# Designing a minibinder against a bacterial SDR family oxidoreductase

Target sequence: MHVLVNNAGIVNGNLLVDFALAEWQRIIDINLTGTFLGMQAAVPAMTGGGSIINVSSVEGLRGSPGLHGYTATKFAVRGLTKSAALELAPKGIRVNSVHPGLIETPMTAGIPADFLQIPMKRAAQADEVSALVAFLASDEASYSTGAEFVIDGGLTVGVPHKSF

Starting binder sequence: EVVARVIVIKADDDGLDRVVLARGEEITAEDTAAAFEIVDTEAPDLELGEIVTKTINGTTFEPVKLTPDQLRDFLAEAFKEDSPF

Structure prediction before any mutation:
């Protein structure tokens, strides 16, 4: 069984009225069209079945100011995942999306994570996310298709509340 | 700017995993198809952990053979480099 992990992505952003069409089109081409093209190329190779894992984000479940293209593409990847999953299920090809929250990286080390309303009170370690991806890649995930797999420490499950 | 990447994985008969990482400014359908060809035709002949890098039309392909535990570490490193959030 072959596995495809679509982890292609960029981030850009601006105020809505200042967001250049060229930058909008660029992020669509890379994040959304790139995911579609990856799946399209993968299916002919998956003759013995397969697993396609589309890496989205918590920004595919909720939005942020200024991230208009990013949010749009990460939401759209969920829809693409579902339609592909339905079509490809008879071929034994599963298609799922993964929605990480804040991950501990050198890039995020300067972010004040204590200001985020993450119920688990920390960023994820990268190996926590990779464990989920490895599970979805394996035959142990044999009945999971068309699903969103959120791994965000509870960030998006509810409405934020201040502590008492 | 985050570099685009695609990862192709196939379990080998010896309990190892064949892995092809493709990275570039933009990963095309042709690049993805090449990664699948490499995982099927070139990666089987690699020794465990052998690193062979090739560049085709500006896209870098890194075929490697890994244990299941090494695959999880490999994926974790990819997520560290790729996530802005």
């Amino acid at each position: 069984m072959h596995v495809l992990v679509n982890n292609a992505g960029i981030v850009n952003g601006n105020l809505l009225v200042d967001f250049a069409l060229a930058e909008w089109q660029r992020i669509i081409d890379i994040n959304l069209t790139g995911t579609f093209l990856g799946m399209q190329a993968a299916v002919p190779a998956m003759t013995g079945g397969g697993s396609i894992i589309n890496v989205s984000s918590v920004e595919g479940l909720r939005g942020s100011p200024g991230l208009h293209g990013y949010t749009a593409t990460k939401f759209a990847v969920r829809g693409l995942t579902k339609s592909a999953a339905l079509e490809l299920a008879p071929k034994g090809i599963r298609v799922n999306s993964v929605h990480p929250g804040l991950i501990e990286t050198p890039m995020t080390a300067g972010i004040p994570a204590d200001f985020l309303q993450i119920p688990m009170k920390r960023a994820a370690q990268a190996d926590e996310v990779s464990a989920l991806v490895a599970f979805l890649a394996s035959d142990e995930a044999s009945y999971s298709t068309g699903a969103e797999f959120v791994i965000d420490g509870g960030l998006t499950v509810g409405v934020p509340h201040k502590s008492f | 700017e985050v570099v685009a990447r695609v990862i192709v994985i196939k379990a080998d008969d010896d309990g190892l995993d064949r892995v092809v990482l493709a990275r570039g400014e933009e990963i095309t359908a042709e690049d993805t198809a090449a990664a699948f060809e490499i995982v099927d035709t070139e990666a089987p002949d690699l020794e465990l952990g052998e690193i062979v890098t090739k560049t085709i039309n500006g896209t870098t392909f890194e075929p490697v053979k890994l244990t299941p535990d090494q695959l999880r570490d490999f994926l974790a490193e990819a997520f560290k480099e790729d996530s802005p959030f």

None of these binders has been made or assayed; their structures and binding effects are all computed.

1. The first variant puts tyrosine in place of the binder's Phe36 and glutamine in place of its Ser83. Predicted affinity falls sharply, so the starting design remains the reference. Phe36, on the first helix, lies against target His2, Leu4, Ala42, Ala45 and Met46. Tyrosine hydrogen-bonds to the backbone of target Val3 but loses Leu4 and Met46, suggesting that a hydroxyl suits this largely nonpolar pocket poorly. Gln83 only grazes the target, and binder Asp40 and Asp82 lose their hydrogen bonds.

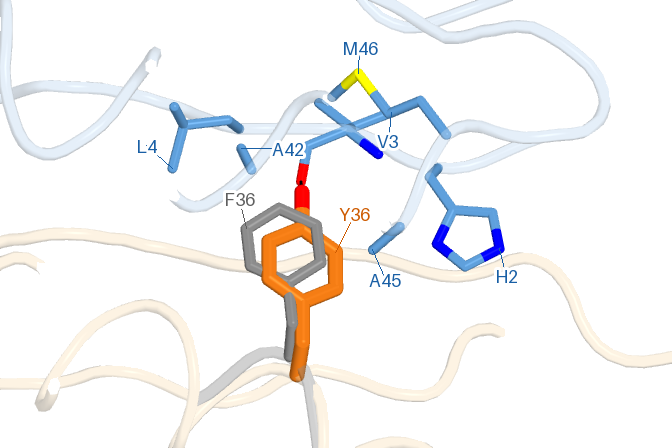
Tyrosine in place of Phe36 near target His2, Leu4, Ala42 and Met46, with the old side chain gray, the new one orange and target residues blue. The close-ups each come from a single predicted structure, whose polar contacts are dashed; a bond that most other predictions lack is treated as absent in the text.

2. With isoleucine in place of Val2, asparagine in place of Asp40 and lysine in place of Phe85, predicted binding is reduced. Asn40 still hydrogen-bonds to target His2 but fits against it less closely, and the terminal Lys85 gives up the ring's contact with target Gly101. Position 2 has little contact either way, and no single cause stands out.

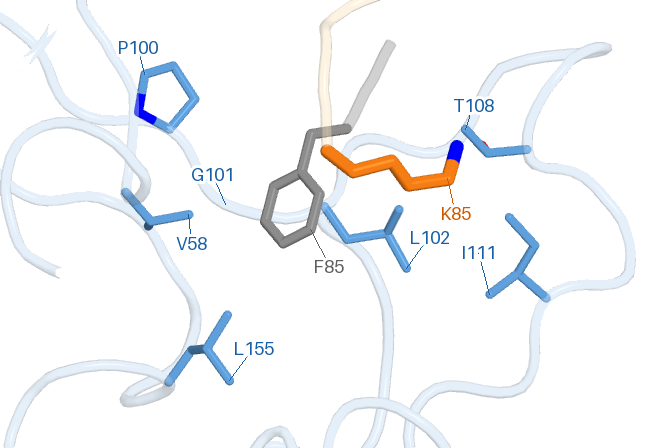
Lysine in place of Phe85, with target Gly101, Leu102 and Thr108.

3. Threonine in place of Val2, leucine in place of Ala76 and leucine in place of Asp82 are expected to reduce affinity greatly. Thr2 gains target Ile10, while Leu82 meets target Asn7 without aspartate's hydrogen bond. Leu76 keeps target Ala126 and Asp127, but its neighbors on the second helix, Arg72 and Lys80, lose contacts. The larger side chain may hold that helix away.

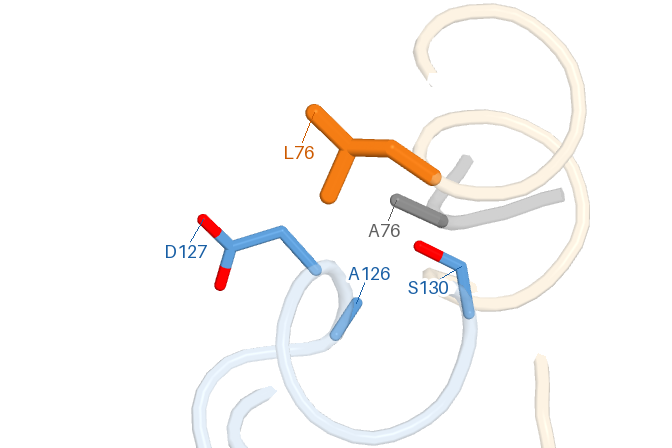
Leucine in place of Ala76, with target Ala126, Asp127 and Ser130.

4. This variant carries arginine in place of Ala29 and valine in place of Ala78. Predicted binding is greatly improved, and it becomes the reference. On the first helix, Ala29 reaches only target Leu37, whereas arginine also lies along Gln40 and Ala41 and hydrogen-bonds to Gln40. A long hydrocarbon stem with a polar tip plausibly suits this mixed surface. Val78, like alanine, only brushes target Asn7, though its contribution cannot be separated.

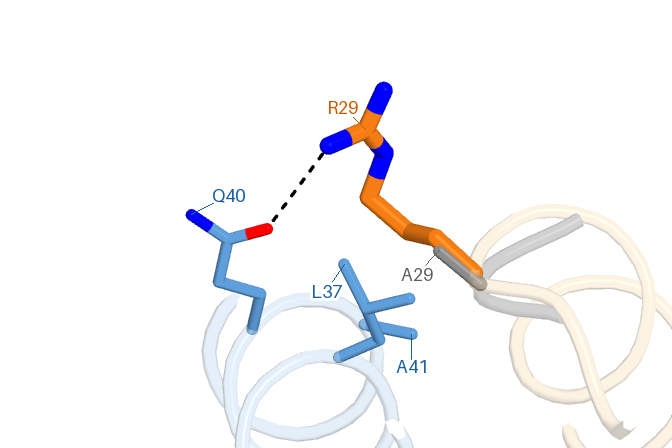
Arginine in place of Ala29, with target Leu37, Gln40 and Ala41.

5. Glutamate in place of Lys80 and isoleucine in place of Phe85 are predicted to be neutral, and the reference stays. Glu80 keeps target Ala126 despite the reversed charge. In the current reference, Phe85 rests against target Val58, Glu59, Leu102 and Leu116. Isoleucine retains only a backbone hydrogen bond to target Tyr70, so those ring contacts appear dispensable.

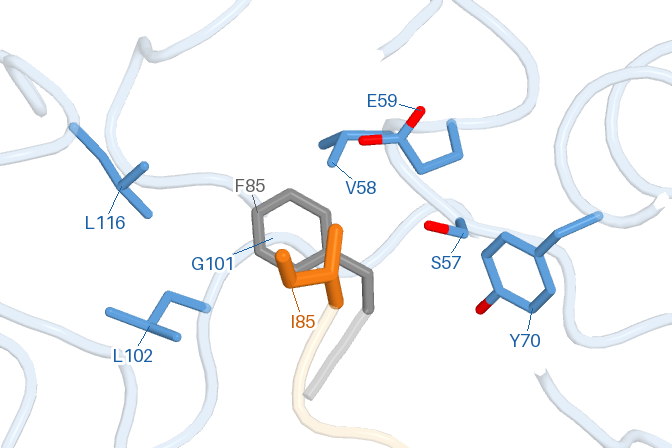
Isoleucine in place of Phe85, with target Val58, Glu59, Tyr70 and Leu102.

6. With tyrosine in place of Ile9, alanine in place of Asp82 and tyrosine in place of Phe85, predicted binding is essentially unchanged. Tyr9 preserves the strand's backbone pairing and side-chain contact with target Val3. Ala82 loses the hydrogen bond to target Asn7, while Tyr85 adds a backbone bond to target Ser57. These changes may be minor or may cancel.

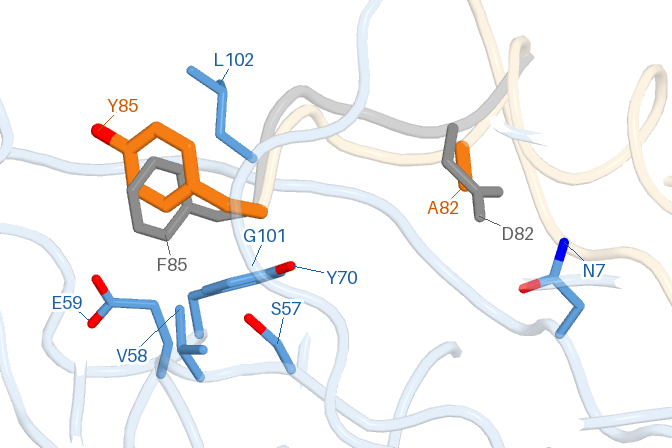
Tyrosine in place of Phe85 and alanine in place of Asp82, with target Asn7, Ser57 and Tyr70.

7. Serine in place of Arg5, glycine in place of Ala33 and leucine in place of Phe79 are predicted to be strongly deleterious. The binder can no longer be placed reliably, so its new contacts are unknown. In the reference, Arg5 pairs with the backbone of target Asn7 and Ala8, and Phe79 covers target Asn7, Val129, Ser130 and Val133. Shrinking either could matter, as could a flexible glycine within the first helix.

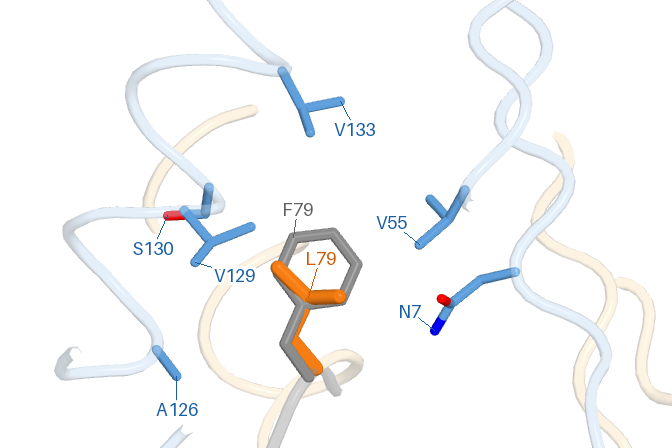
Leucine in place of Phe79, with target Asn7, Val129, Ser130 and Val133.

8. Predicted affinity drops steeply with proline in place of Val6 and phenylalanine in place of Arg29. Phe29 holds no lasting contact, forfeiting target Leu37, Gln40 and Ala41. Proline lacks an amide hydrogen and fits strands poorly, which may explain why neighboring Arg5 loses its backbone bonds to target Asn7 and Ala8.

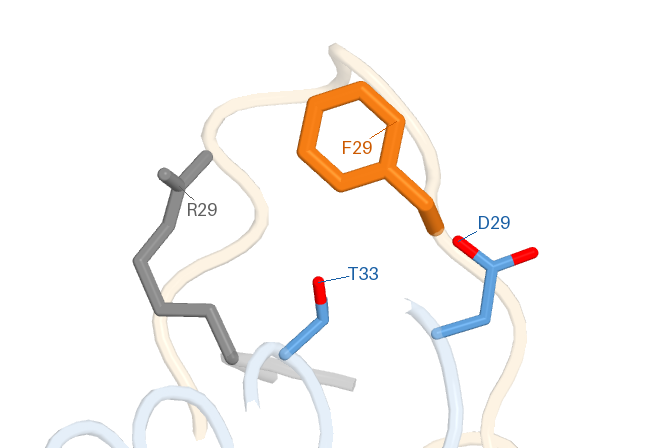
Phenylalanine in place of Arg29, with target Asp29 and Thr33 and the old binder superimposed on the new pose.

9. Next come asparagine in place of Ile9, leucine in place of Phe36 and leucine in place of Phe85. Predicted binding is much reduced. Asn9 no longer pairs with target Val3, and Leu36 keeps only target Ala42 and Ala45, apparently underfilling the pocket. Leu85 shifts to target Gly101, although the earlier tolerance of isoleucine there points more toward the other mutations.

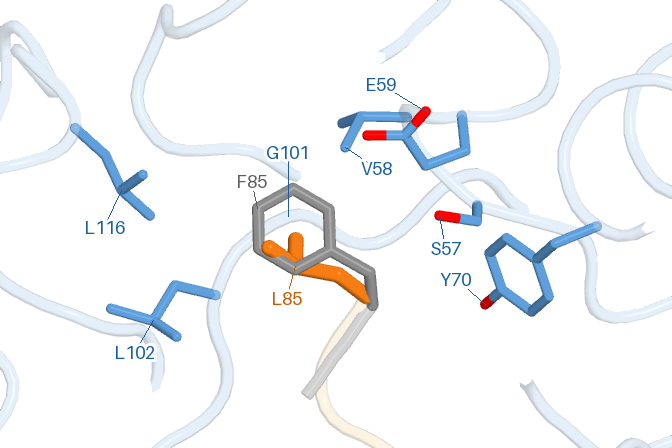
Leucine in place of Phe85, with target Val58, Tyr70, Gly101 and Leu102.

10. Valine in place of Ile7, glutamine in place of Thr32 and asparagine in place of Val78 are expected to reduce affinity substantially. Val7 keeps its backbone pairing with target Val5 but loses the side-chain contact. Gln32 hydrogen-bonds to the backbone of target Gly34 and Gly38 yet leaves Ala41, and binder Arg29 and Phe36 also lose contacts. Glutamine may be too long where the helices approach closely. Asn78 remains marginal to the interface.

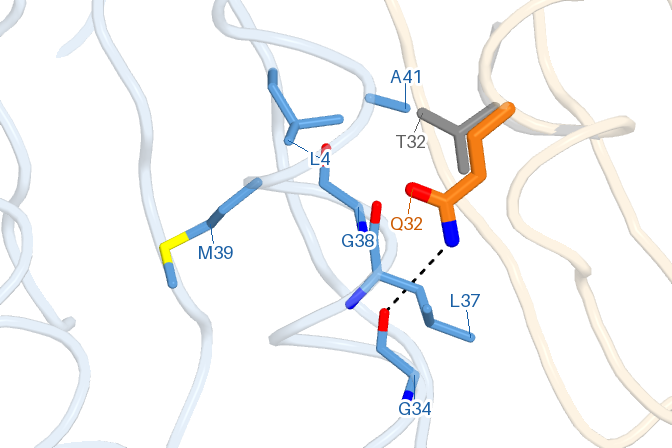
Glutamine in place of Thr32, with target Gly34, Gly38 and Ala41.

11. A large fall in predicted affinity follows leucine in place of Glu25, lysine in place of Arg29 and methionine in place of Ala76. The contacts do not explain it. Lys29 reproduces arginine's interactions, Met76 still meets target Ala126 and Asp127, and position 25 still skims target Ile30.

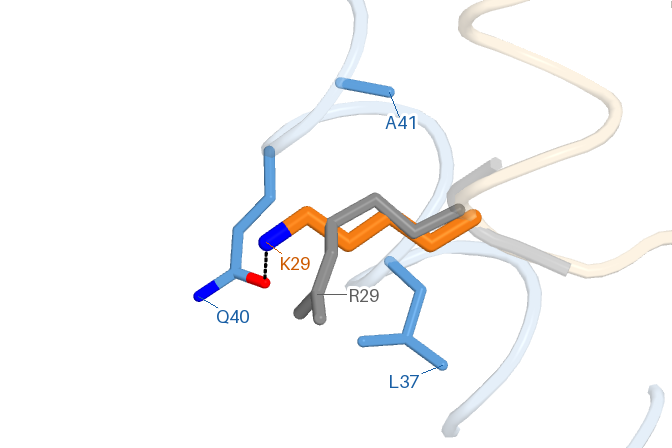
Lysine in place of Arg29, with target Leu37, Gln40 and Ala41.

12. Lysine in place of Glu25, tyrosine in place of Asp40 and arginine in place of Lys80 are predicted to be highly deleterious. The model finds no trustworthy arrangement of the complex. Removing both acids makes the binder more positive and takes away the carboxylate that bonds to target His2, but the cause remains uncertain.

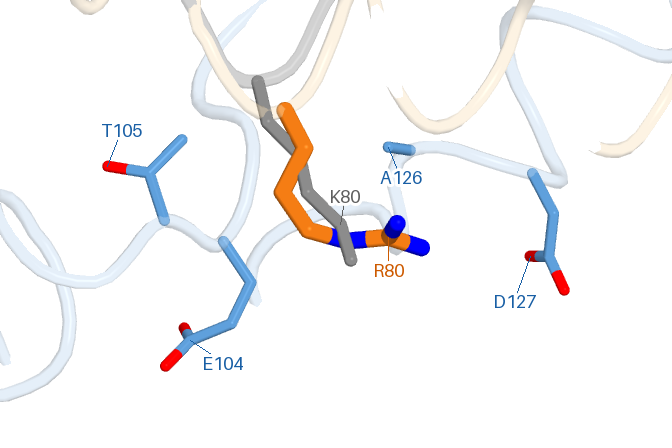
Arginine in place of Lys80, with target Thr105, Ala126 and Asp127.

13. With leucine in place of Glu25 and methionine in place of Lys80, predicted binding is greatly reduced. Met80 keeps target Ala126 and adds Thr105, while binder Arg5 loses some contact with target Asn7. These small shifts explain little. Every variant lacking Glu25 has fared badly, hinting that this loop acid matters, though it is never changed alone.

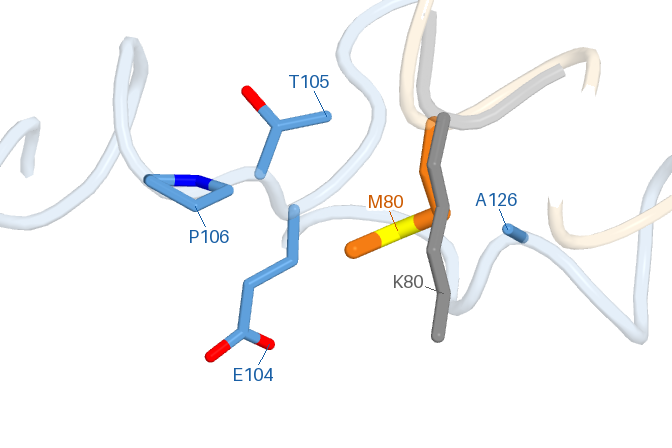
Methionine in place of Lys80, with target Thr105 and Ala126.

14. Lysine in place of Arg72 and glutamate in place of Pro84 leave predicted binding about the same. Position 72 keeps its hydrogen bond to target Ser130, which uses the binder's backbone. Glu84 trades target Met107 and Thr108 for Gly9, a hydrogen bond to Tyr70 and a salt bridge to Lys74. The cost of desolvating a charge may offset these gains.

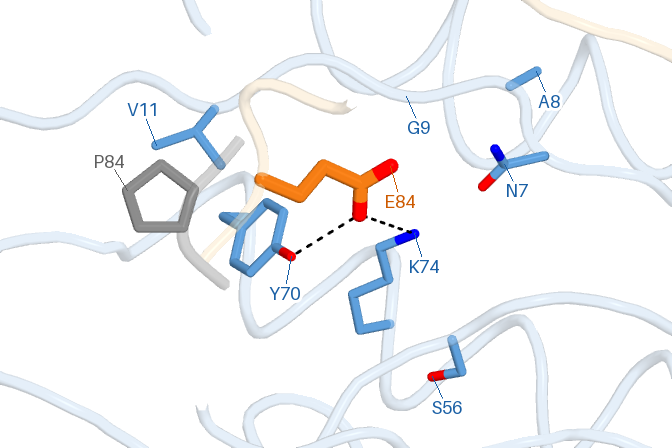
Glutamate in place of Pro84, with target Gly9, Tyr70 and Lys74 and the old binder superimposed on the new pose.

15. Together, isoleucine in place of Val8, alanine in place of Asp82 and methionine in place of Phe85 are predicted to be neutral. Position 8 stays in faint contact with target Val3 and Leu4. The Asp82 hydrogen bond and the Phe85 ring contacts again seem expendable, although a salt bridge gained between binder Glu1 and target Arg26 may compensate.

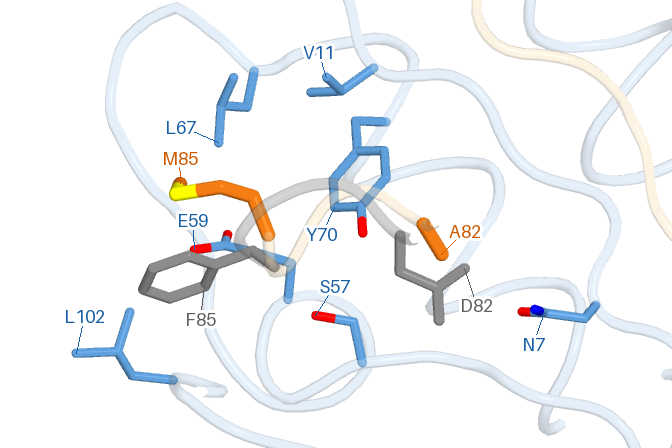
Methionine in place of Phe85 and alanine in place of Asp82, with target Asn7, Tyr70 and Leu102.

16. Arginine in place of Lys10, serine in place of Ile51 and proline in place of Ser83 are expected to enhance affinity, and this variant becomes the reference. Arg10 keeps target His2, and position 51 remains outside the interface. Pro83 retains target Val11 and adds Tyr70, while binder Lys80 gains target Thr105. Proline may stiffen the tail and offer the tyrosine a nonpolar surface, but its effect is not isolated.

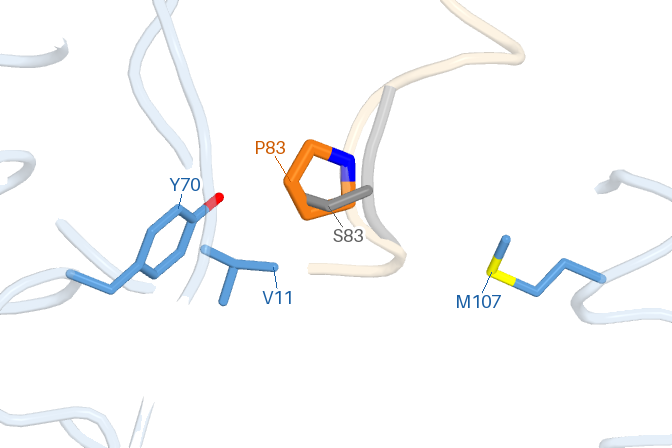
Proline in place of Ser83, with target Val11, Tyr70 and Met107.

The best design overall combines the mutations of variants 4 and 16, and its predicted binding is far better than the starting design's.

Final binder sequence: EVVARVIVIRADDDGLDRVVLARGEEITREDTAAAFEIVDTEAPDLELGESVTKTINGTTFEPVKLTPDQLRDFLAEVFKEDPPF

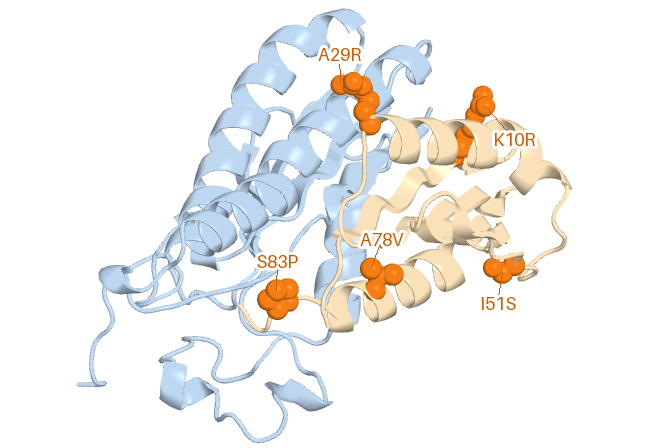
The final complex, with the target pale blue, the binder pale orange and side chains that differ from the start as orange spheres.

The predictions favor a binder strand whose positions 5, 7 and 9 pair with the backbone of target Val3, Val5, Asn7 and Ala8, with isoleucine at 7 and a large hydrophobic or aromatic residue at 9. On the first helix, they favor arginine at 29 beside target Gln40, compact threonine at 32, phenylalanine at 36 in the nonpolar pocket and aspartate at 40 against target His2. The second helix does best with alanine at 76 and phenylalanine at 79 over target Val129 and Val133. Glu25, which forms a salt bridge with target Arg26 in the final model, is worth keeping. The tail is more permissive, with proline favored at 83 and several side chains tolerated at 85.

The predictions argue against proline in the strand, bulk at 32 or 76, and replacement of Arg29, Phe36 or Phe79. Because every variant combines mutations, these individual preferences remain inferences.